Side-chain substitutions in a nanobody directed at a clostridial GTP cyclohydrolase

An arginine on one helix of the target, GTP cyclohydrolase 1 type 2 from Clostridium, is the most distinctive residue of the site, offering both a positive charge and a long stem to pack against. All structures and effects described here are computed predictions, and no binding has been measured.

Target sequence: MNYTKVKFEIYLPFDFVEKLREGINRTGALTVGKYDNCISITEVSGYYRPLKGSDPYLGKANSLSIQKEAKMEFTCSKDLALEVINVIKNIHPYEEPVYNIIPVIN

Starting nanobody sequence: QVKLEESGGGLVQAGGSLRLSCAASGSLSRFFMVGWFRQAPGKEREFVADINIRRDRTYYADSVKGRFTIYRDNYKNTVYLQMNSLKPEDTAVYYCNAQDYKTGKQYWGQGTQVTVSS

The predicted pose of the binder on its target:
């Protein structure tokens, strides 16, 4: 199946939502018609347990952590995906940022 | 290693103009974004303008739209910031920033001082 767009789903602390939105917007990925900065934000409860040898941003090693996080969502041209990934890596506070890139047909 | 060399800063009266240059030690084509940030004393570093090298697309902070123009010279591997109608609020150290296309690694210049007197 052929596709030209992807959906990003990015999980991050709320304190970084503004910085990440601004950074991604400058790539052109958040433009929809005559609007830019087009994202949706949902509050989620993130469950994770940092394992031995990790350097967690939040929580403690070997203890289950439950943290409220932002889920940022938007759709953009697949040709922008690499640039968006690079912006996430540069701005996201986590050593291993959690995000999904999903082909979409719309 | 990538090196970014800024030049063109200085002292200028309000309403005046300056052109900043950011010369890269290699081809601009290795970057997807090259641009400028600035930092005034006691403030956080803030975005000014950038150019997407691969898509030839520019973006400006609202505070500089209509007064500043970013453009490039691929032959000289240099990105320029033309700053017109300068205001005292534009006084800051201006830093060139470039982002590697493949890795996303950021490179920063050492900064150039721009001082706008009233």
């Amino acid at each position: 199946m052929n596709y030209t767009k992807v959906k990003f789903e990015i999980y991050l602390p709320f304190d970084f939502v503004e910085k990440l939105r601004e950074g991604i917007n400058r790539t052109g990925a958040l433009t929809v018609g005559k609007y830019d900065n087009c994202i949706s934000i949902t509050e989620v409860s993130g469950y994770y347990r940092p394992l031995k040898g990790s350097d967690p941003y939040l929580g403690k090693a070997n203890s289950l952590s439950i943290q409220k996080e932002a889920k940022m969502e938007f759709t953009c041209s697949k040709d922008l995906a690499l640039e968006v990934i690079n912006v996430i890596k540069n701005i996201h506070p986590y050593e291993e940022p959690v995000y999904n890139i999903i082909p979409v047909i719309n | 290693q990538v090196k970014l060399e800024e030049s063109g800063g200085g002292l200028v009266q309000a309403g005046g103009s300056l052109r900043l240059s950011c010369a890269a030690s290699g081809s601009l084509s290795r970057f997807f974004m090259v641009g400028w940030f600035r930092q005034a004393p006691g403030k956080e570093r803030e975005f000014v303008a950038d150019i997407n090298i691969r898509r030839d697309r520019t973006y400006y902070a609202d505070s500089v739209k209509g007064r500043f123009t970013i453009y490039r010279d691929n032959y000289k591997n240099t990105v320029y910031l033309q700053m017109n109608s300068l205001k005292p609020e534009d006084t800051a150290v201006y830093y060139c920033n470039a982002q590697d296309y493949k890795t996303g690694k950021q490179y920063w210049g050492q900064g150039t001082q721009v001082t706008v007197s009233s």

Numbering is sequential along each chain and follows no antibody scheme. Target residues are labelled as such, and all others belong to the nanobody. Initially, M33, F47, D50 and Y59 surround the arginine, target R26, while F32, N52, R55 and CDR3 meet the target stretch from D79 to N90. Each round modifies the baseline, the best design so far.

Round 1. Checked in silico, D to W at position 50 with R to Y at position 55 looks like a large downgrade. These CDR2 residues form salt bridges in the baseline, D50 with target R26 and R55 with target E83. Neutral aromatic rings can supply neither, and the variant has no reliable pose.

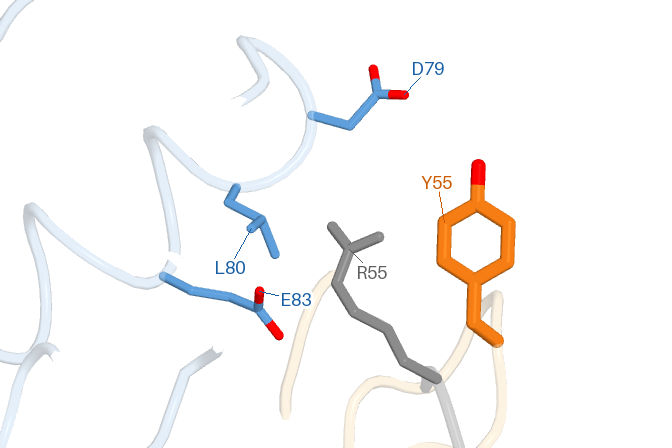
R to Y at position 55 beside target D79, L80 and E83, with the old side chain gray, the new one orange and target residues blue. Each close-up shows one of several predicted models, with close polar atoms joined by dashes; the text goes by what most predictions agree on, which may be fewer bonds.

Round 2. One would expect the variant with R to L at position 57 and K to E at position 102 to bind more tightly. Position 57 in CDR2 only grazes target T27 and G28, before and after, and E102 in CDR3 merely brushes target L82 and N86. Y59 now hydrogen-bonds to the backbone of target N25. These small shifts do not clearly explain the gain, but both substitutions enter the baseline.

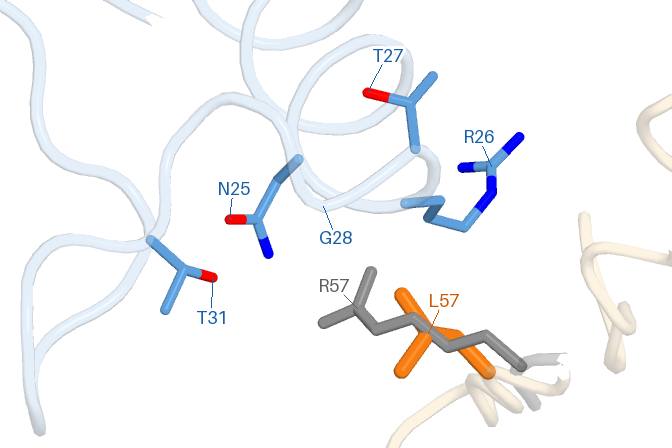
R to L at position 57, with target N25, R26, T27, G28 and T31.

Round 3. For predicted binding, L to K at position 57 with Y to R at position 101 is very harmful. L57 is peripheral, whereas Y101 in CDR3 rests against target L82 and E83, and its backbone hydrogen-bonds to target N86. No credible pose emerges, perhaps because a flexible cation replaces the ring's flat surface poorly.

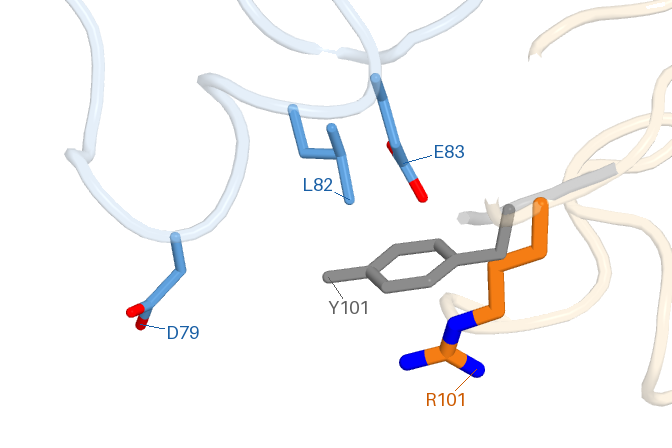
Y to R at position 101, with target D79, L82 and E83.

Round 4. Placed in the baseline, R to S at position 54 and Y to R at position 101 shift predicted binding unfavorably. Position 54 in CDR2 skims target E83 with either residue. R101 loses the tyrosine's packing and backbone hydrogen bond, and R55 releases the backbone of target D79. The recurrence of R101 casts suspicion on it, without isolating it.

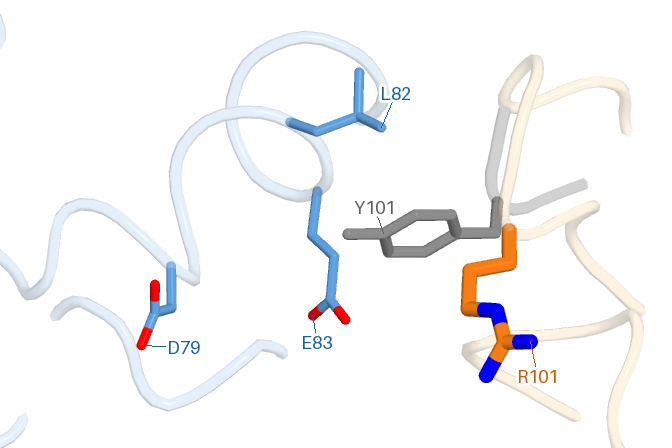
Y to R at position 101 near target D79, L82 and E83.

Round 5. In silico, N to H at position 52 with Y to N at position 101 looks like a downgrade. H52 in CDR2 retains the hydrogen bond to target E83 and adds packing there, but N101 scarcely reaches target L82 and N86. F32 also loses target V87, and R55 its bond to target D79. A neutral replacement fails too, suggesting that the ring itself matters.

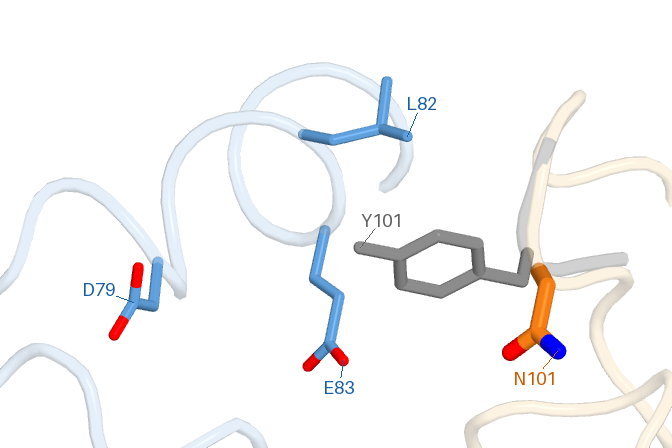
Y to N at position 101, with target D79, L82 and E83.

Round 6. With D to Y at position 50 and Y to K at position 101, one would expect much weaker binding. The pair removes both the acid facing target R26 and the ring lying on target L82 and E83. No dependable pose remains to apportion the loss.

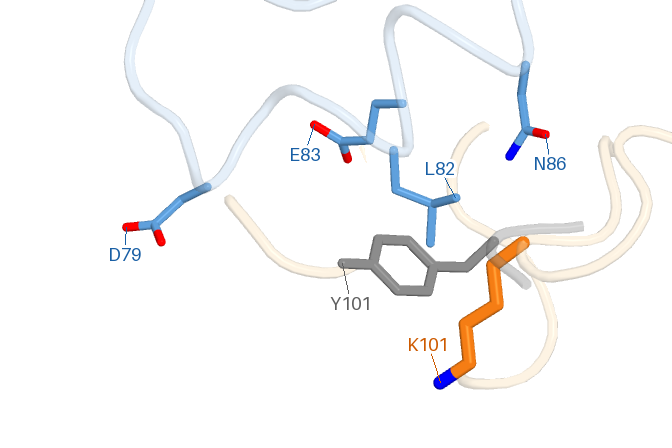
Y to K at position 101, with target D79, L82, E83 and N86.

Round 7. For binding, R to S at position 30 with M to L at position 33 is predicted to be beneficial. Within CDR1, position 30 has no stable target contact either way, while L33 packs against target R26 as methionine did. N52 gains a hydrogen bond to the backbone of target T27. The less flexible leucine may seat the loops better, though its contribution is not isolated. Both are carried forward.

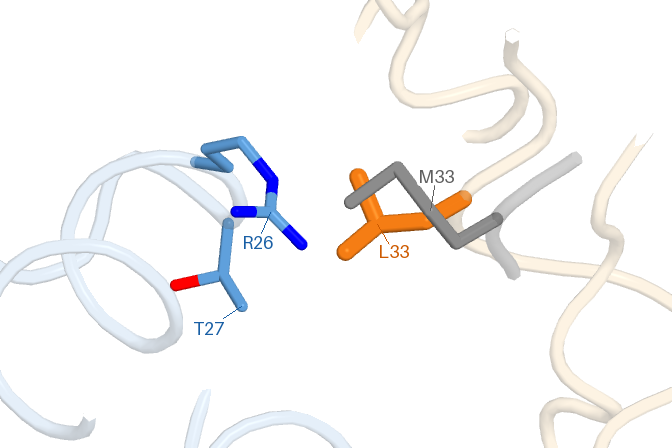
M to L at position 33, with target R26 and T27.

Round 8. Introducing L to Y at position 33 and Q to R at position 99 shifts computed binding sharply for the worse. In the baseline, L33 meets target R26 and Q99 in CDR3 hydrogen-bonds to target N90. Both replacements are larger and may crowd the interface, but the pose is too uncertain to confirm this.

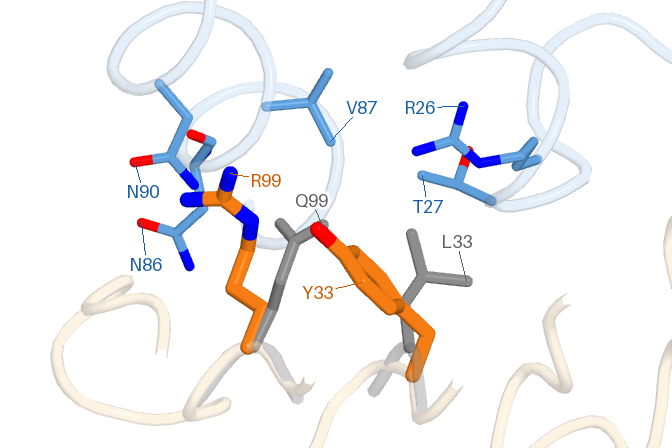
Q to R at position 99 and L to Y at position 33, laid onto the earlier design's pose, with target R26, T27, N86, V87 and N90.

Round 9. Modelled together, R to K at position 55 and G to F at position 104 look like a major downgrade, with no trustworthy pose. Lysine keeps the charge that pairs with target E83 but has less hydrogen-bonding reach. The backbone of G104 in CDR3 bonds to target N86 and N90, a close approach that a phenyl ring could obstruct.

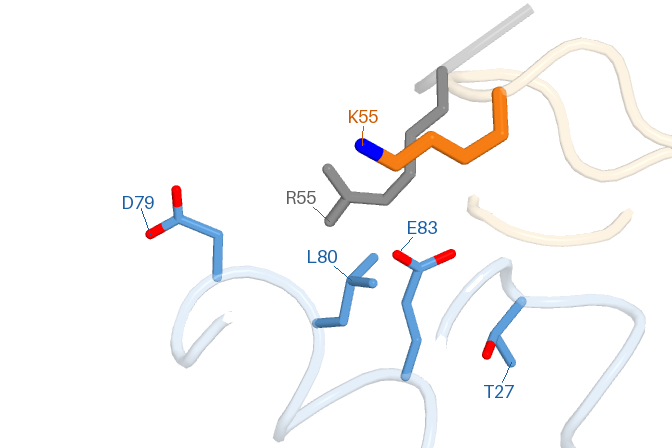
R to K at position 55, with target T27, D79, L80 and E83.

Round 10. One would expect F to M at position 32 with L to W at position 33 to weaken binding greatly. F32 in CDR1 lies across target E83, N86 and V87, and L33 against target R26. The pair gives up one broad packing surface and adds bulk next door, and the variant cannot be placed reliably.

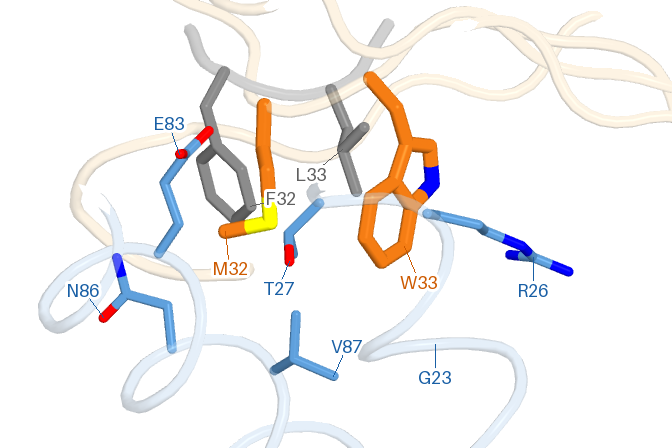
F to M at position 32 and L to W at position 33, with target G23, R26, T27, E83, N86 and V87.

Round 11. For modelled binding, N to V at position 52 with Y to E at position 59 is severely harmful. N52 links the backbone of target T27 to target E83 through hydrogen bonds that a valine side chain cannot make. Glutamate, despite the nearby positive charge, lacks the ring with which Y59 in CDR2 covers target N25 and R26. No convincing pose results.

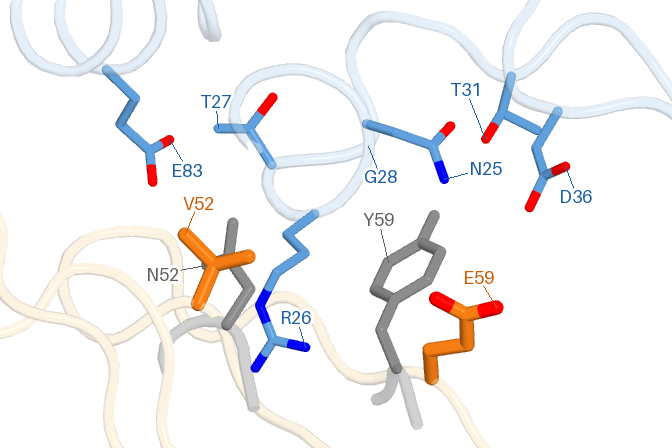
N to V at position 52 and Y to E at position 59, with target N25, R26, T27 and E83 among those drawn.

Round 12. Placed in the baseline, L to S at position 33 and Q to I at position 99 shift predicted binding very unfavorably, leaving the pose unresolved. Serine offers little surface to target R26, and isoleucine cannot reproduce the glutamine's hydrogen bond to target N90. Either loss could be responsible.

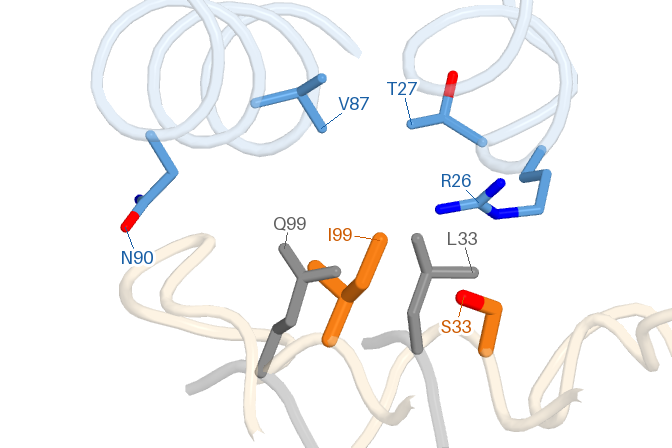
Q to I at position 99 and L to S at position 33, with target R26, T27, V87 and N90.

Round 13. Checked in silico, D to T at position 100 with T to I at position 103 looks like a wash. Both CDR3 positions previously grazed target N86. Now the T100 backbone bonds to it and I103 packs against target L82 and K89. Hydrogen bonds rearrange elsewhere, with N52 losing target E83 and G104 losing target N90, so gains and losses plausibly cancel. The baseline stands.

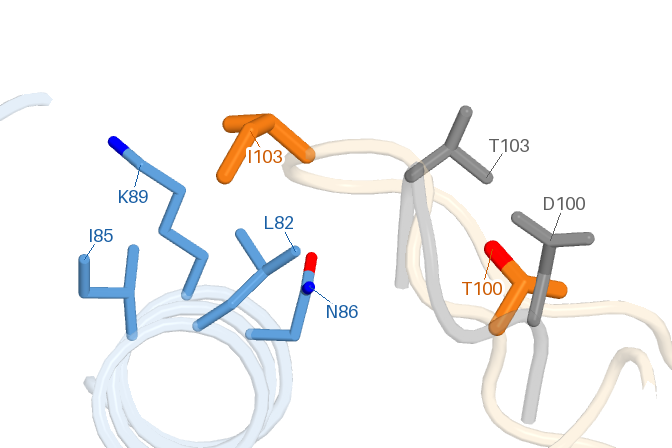
T to I at position 103 and D to T at position 100, with target L82, I85, N86 and K89.

Round 14. One would expect far weaker binding from D to W at position 50 with T to S at position 103. No reliable pose is found. T103 hardly contacts target N86, so the likelier cause is the large indole replacing an aspartate that packs and pairs with target R26.

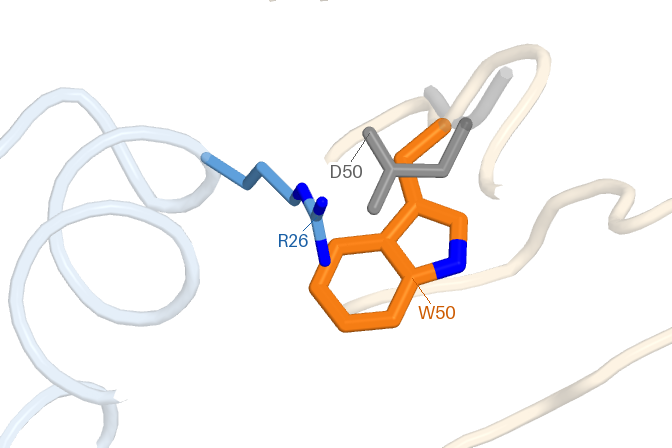
D to W at position 50, with target R26.

Round 15. For predicted binding, D to S at position 50 with R to N at position 55 is beneficial. S50 only brushes target R26, and N55 exchanges contacts with target D79, L80 and E83 for a hydrogen bond to the backbone of target T27. Both original salt bridges thus prove dispensable in the model, which suggests that bulk, more than lost charge, troubled the aromatic variants at position 50. Both substitutions join the baseline.

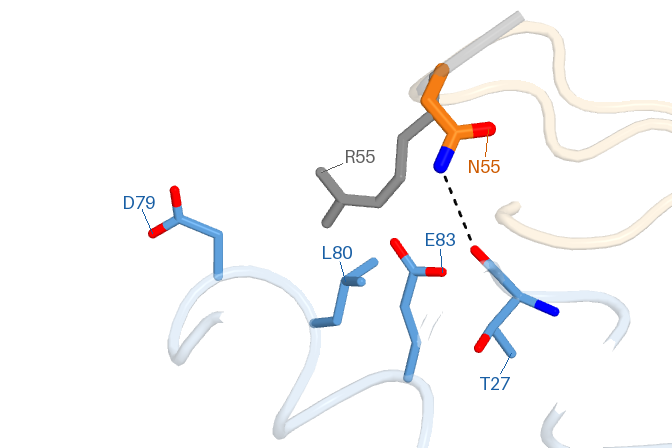
R to N at position 55, with target T27, D79, L80 and E83.

Round 16. Introducing N to S at position 52 and T to I at position 103 shifts computed binding strongly for the worse, with no credible pose. I103 was tolerated in round 13, albeit in another background, so suspicion falls on serine, probably too short to span target T27 and E83.

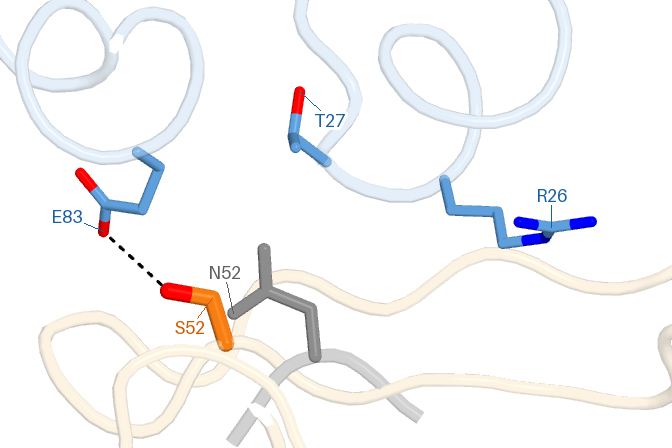
N to S at position 52, with target R26, T27 and E83.

Round 17. In silico, N to Y at position 55 with Y to R at position 59 looks like a steep downgrade. The pair removes the amide bonded to target T27 and the ring covering target N25 and R26. R59 might also be repelled by target R26, although the uncertain pose leaves this conjectural.

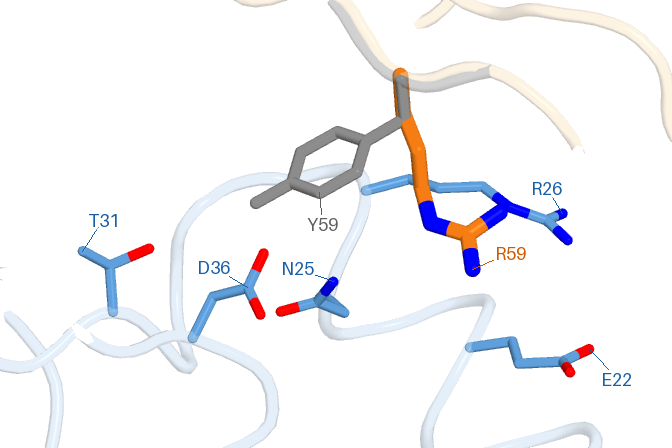
Y to R at position 59, laid onto the earlier design's pose, with target E22, N25, R26, T31 and D36.

Round 18. One would expect the variant with L to Y at position 33 and S to Y at position 50 to bind far more weakly. Both positions face target R26, leucine closely and serine lightly. No dependable pose emerges, consistent with too little room for added rings.

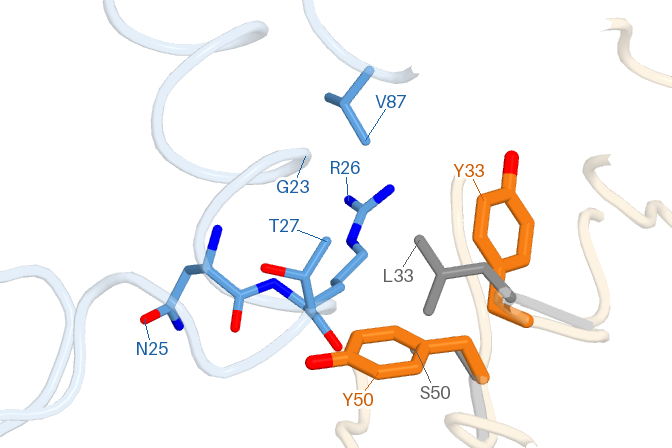
S to Y at position 50 and L to Y at position 33, laid onto the earlier design's pose, with target G23, N25, R26, T27 and V87.

The best design is that of round 15, which carries S30, L33, S50, N55, L57 and E102. It is predicted to bind far better than the start, through a confidently modelled interface in which R54 now forms a salt bridge with target E83.

Final sequence: QVKLEESGGGLVQAGGSLRLSCAASGSLSSFFLVGWFRQAPGKEREFVASINIRNDLTYYADSVKGRFTIYRDNYKNTVYLQMNSLKPEDTAVYYCNAQDYETGKQYWGQGTQVTVSS

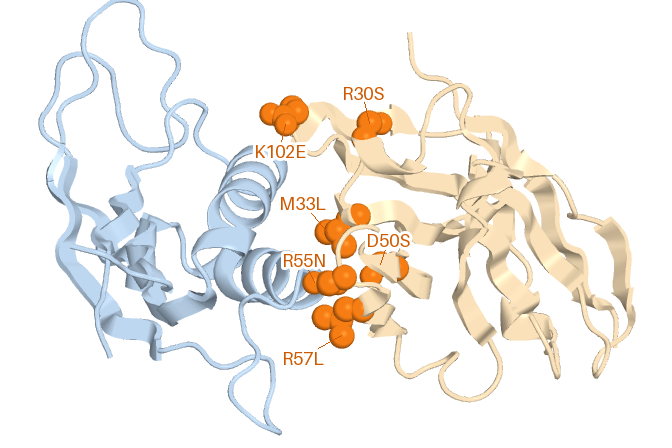
The whole final complex, with the target pale blue, the nanobody pale orange and side chains that differ from the start as orange spheres.

Because every substitution was tested in a pair, the preferences of individual positions are inferences. Around target R26, the predictions favor packing from a medium aliphatic residue at position 33, framework F47 and Y59, with a small residue at position 50. They favor asparagines at positions 52 and 55 for the backbone of target T27, with N52 and R54 engaging target E83. Along the target helix from L82 to N90, they favor the rings of F32 and Y101, the amide of Q99, the bare backbone of G104 and packing from Q106.

The predictions disfavor variants with aromatic bulk at positions 33, 50, 55 or 104, serine at position 33, or replacements of F32, N52, Y59, Q99 or Y101. Overall, this target appears to reward close fit and well-placed hydrogen bonds more than added size or charge.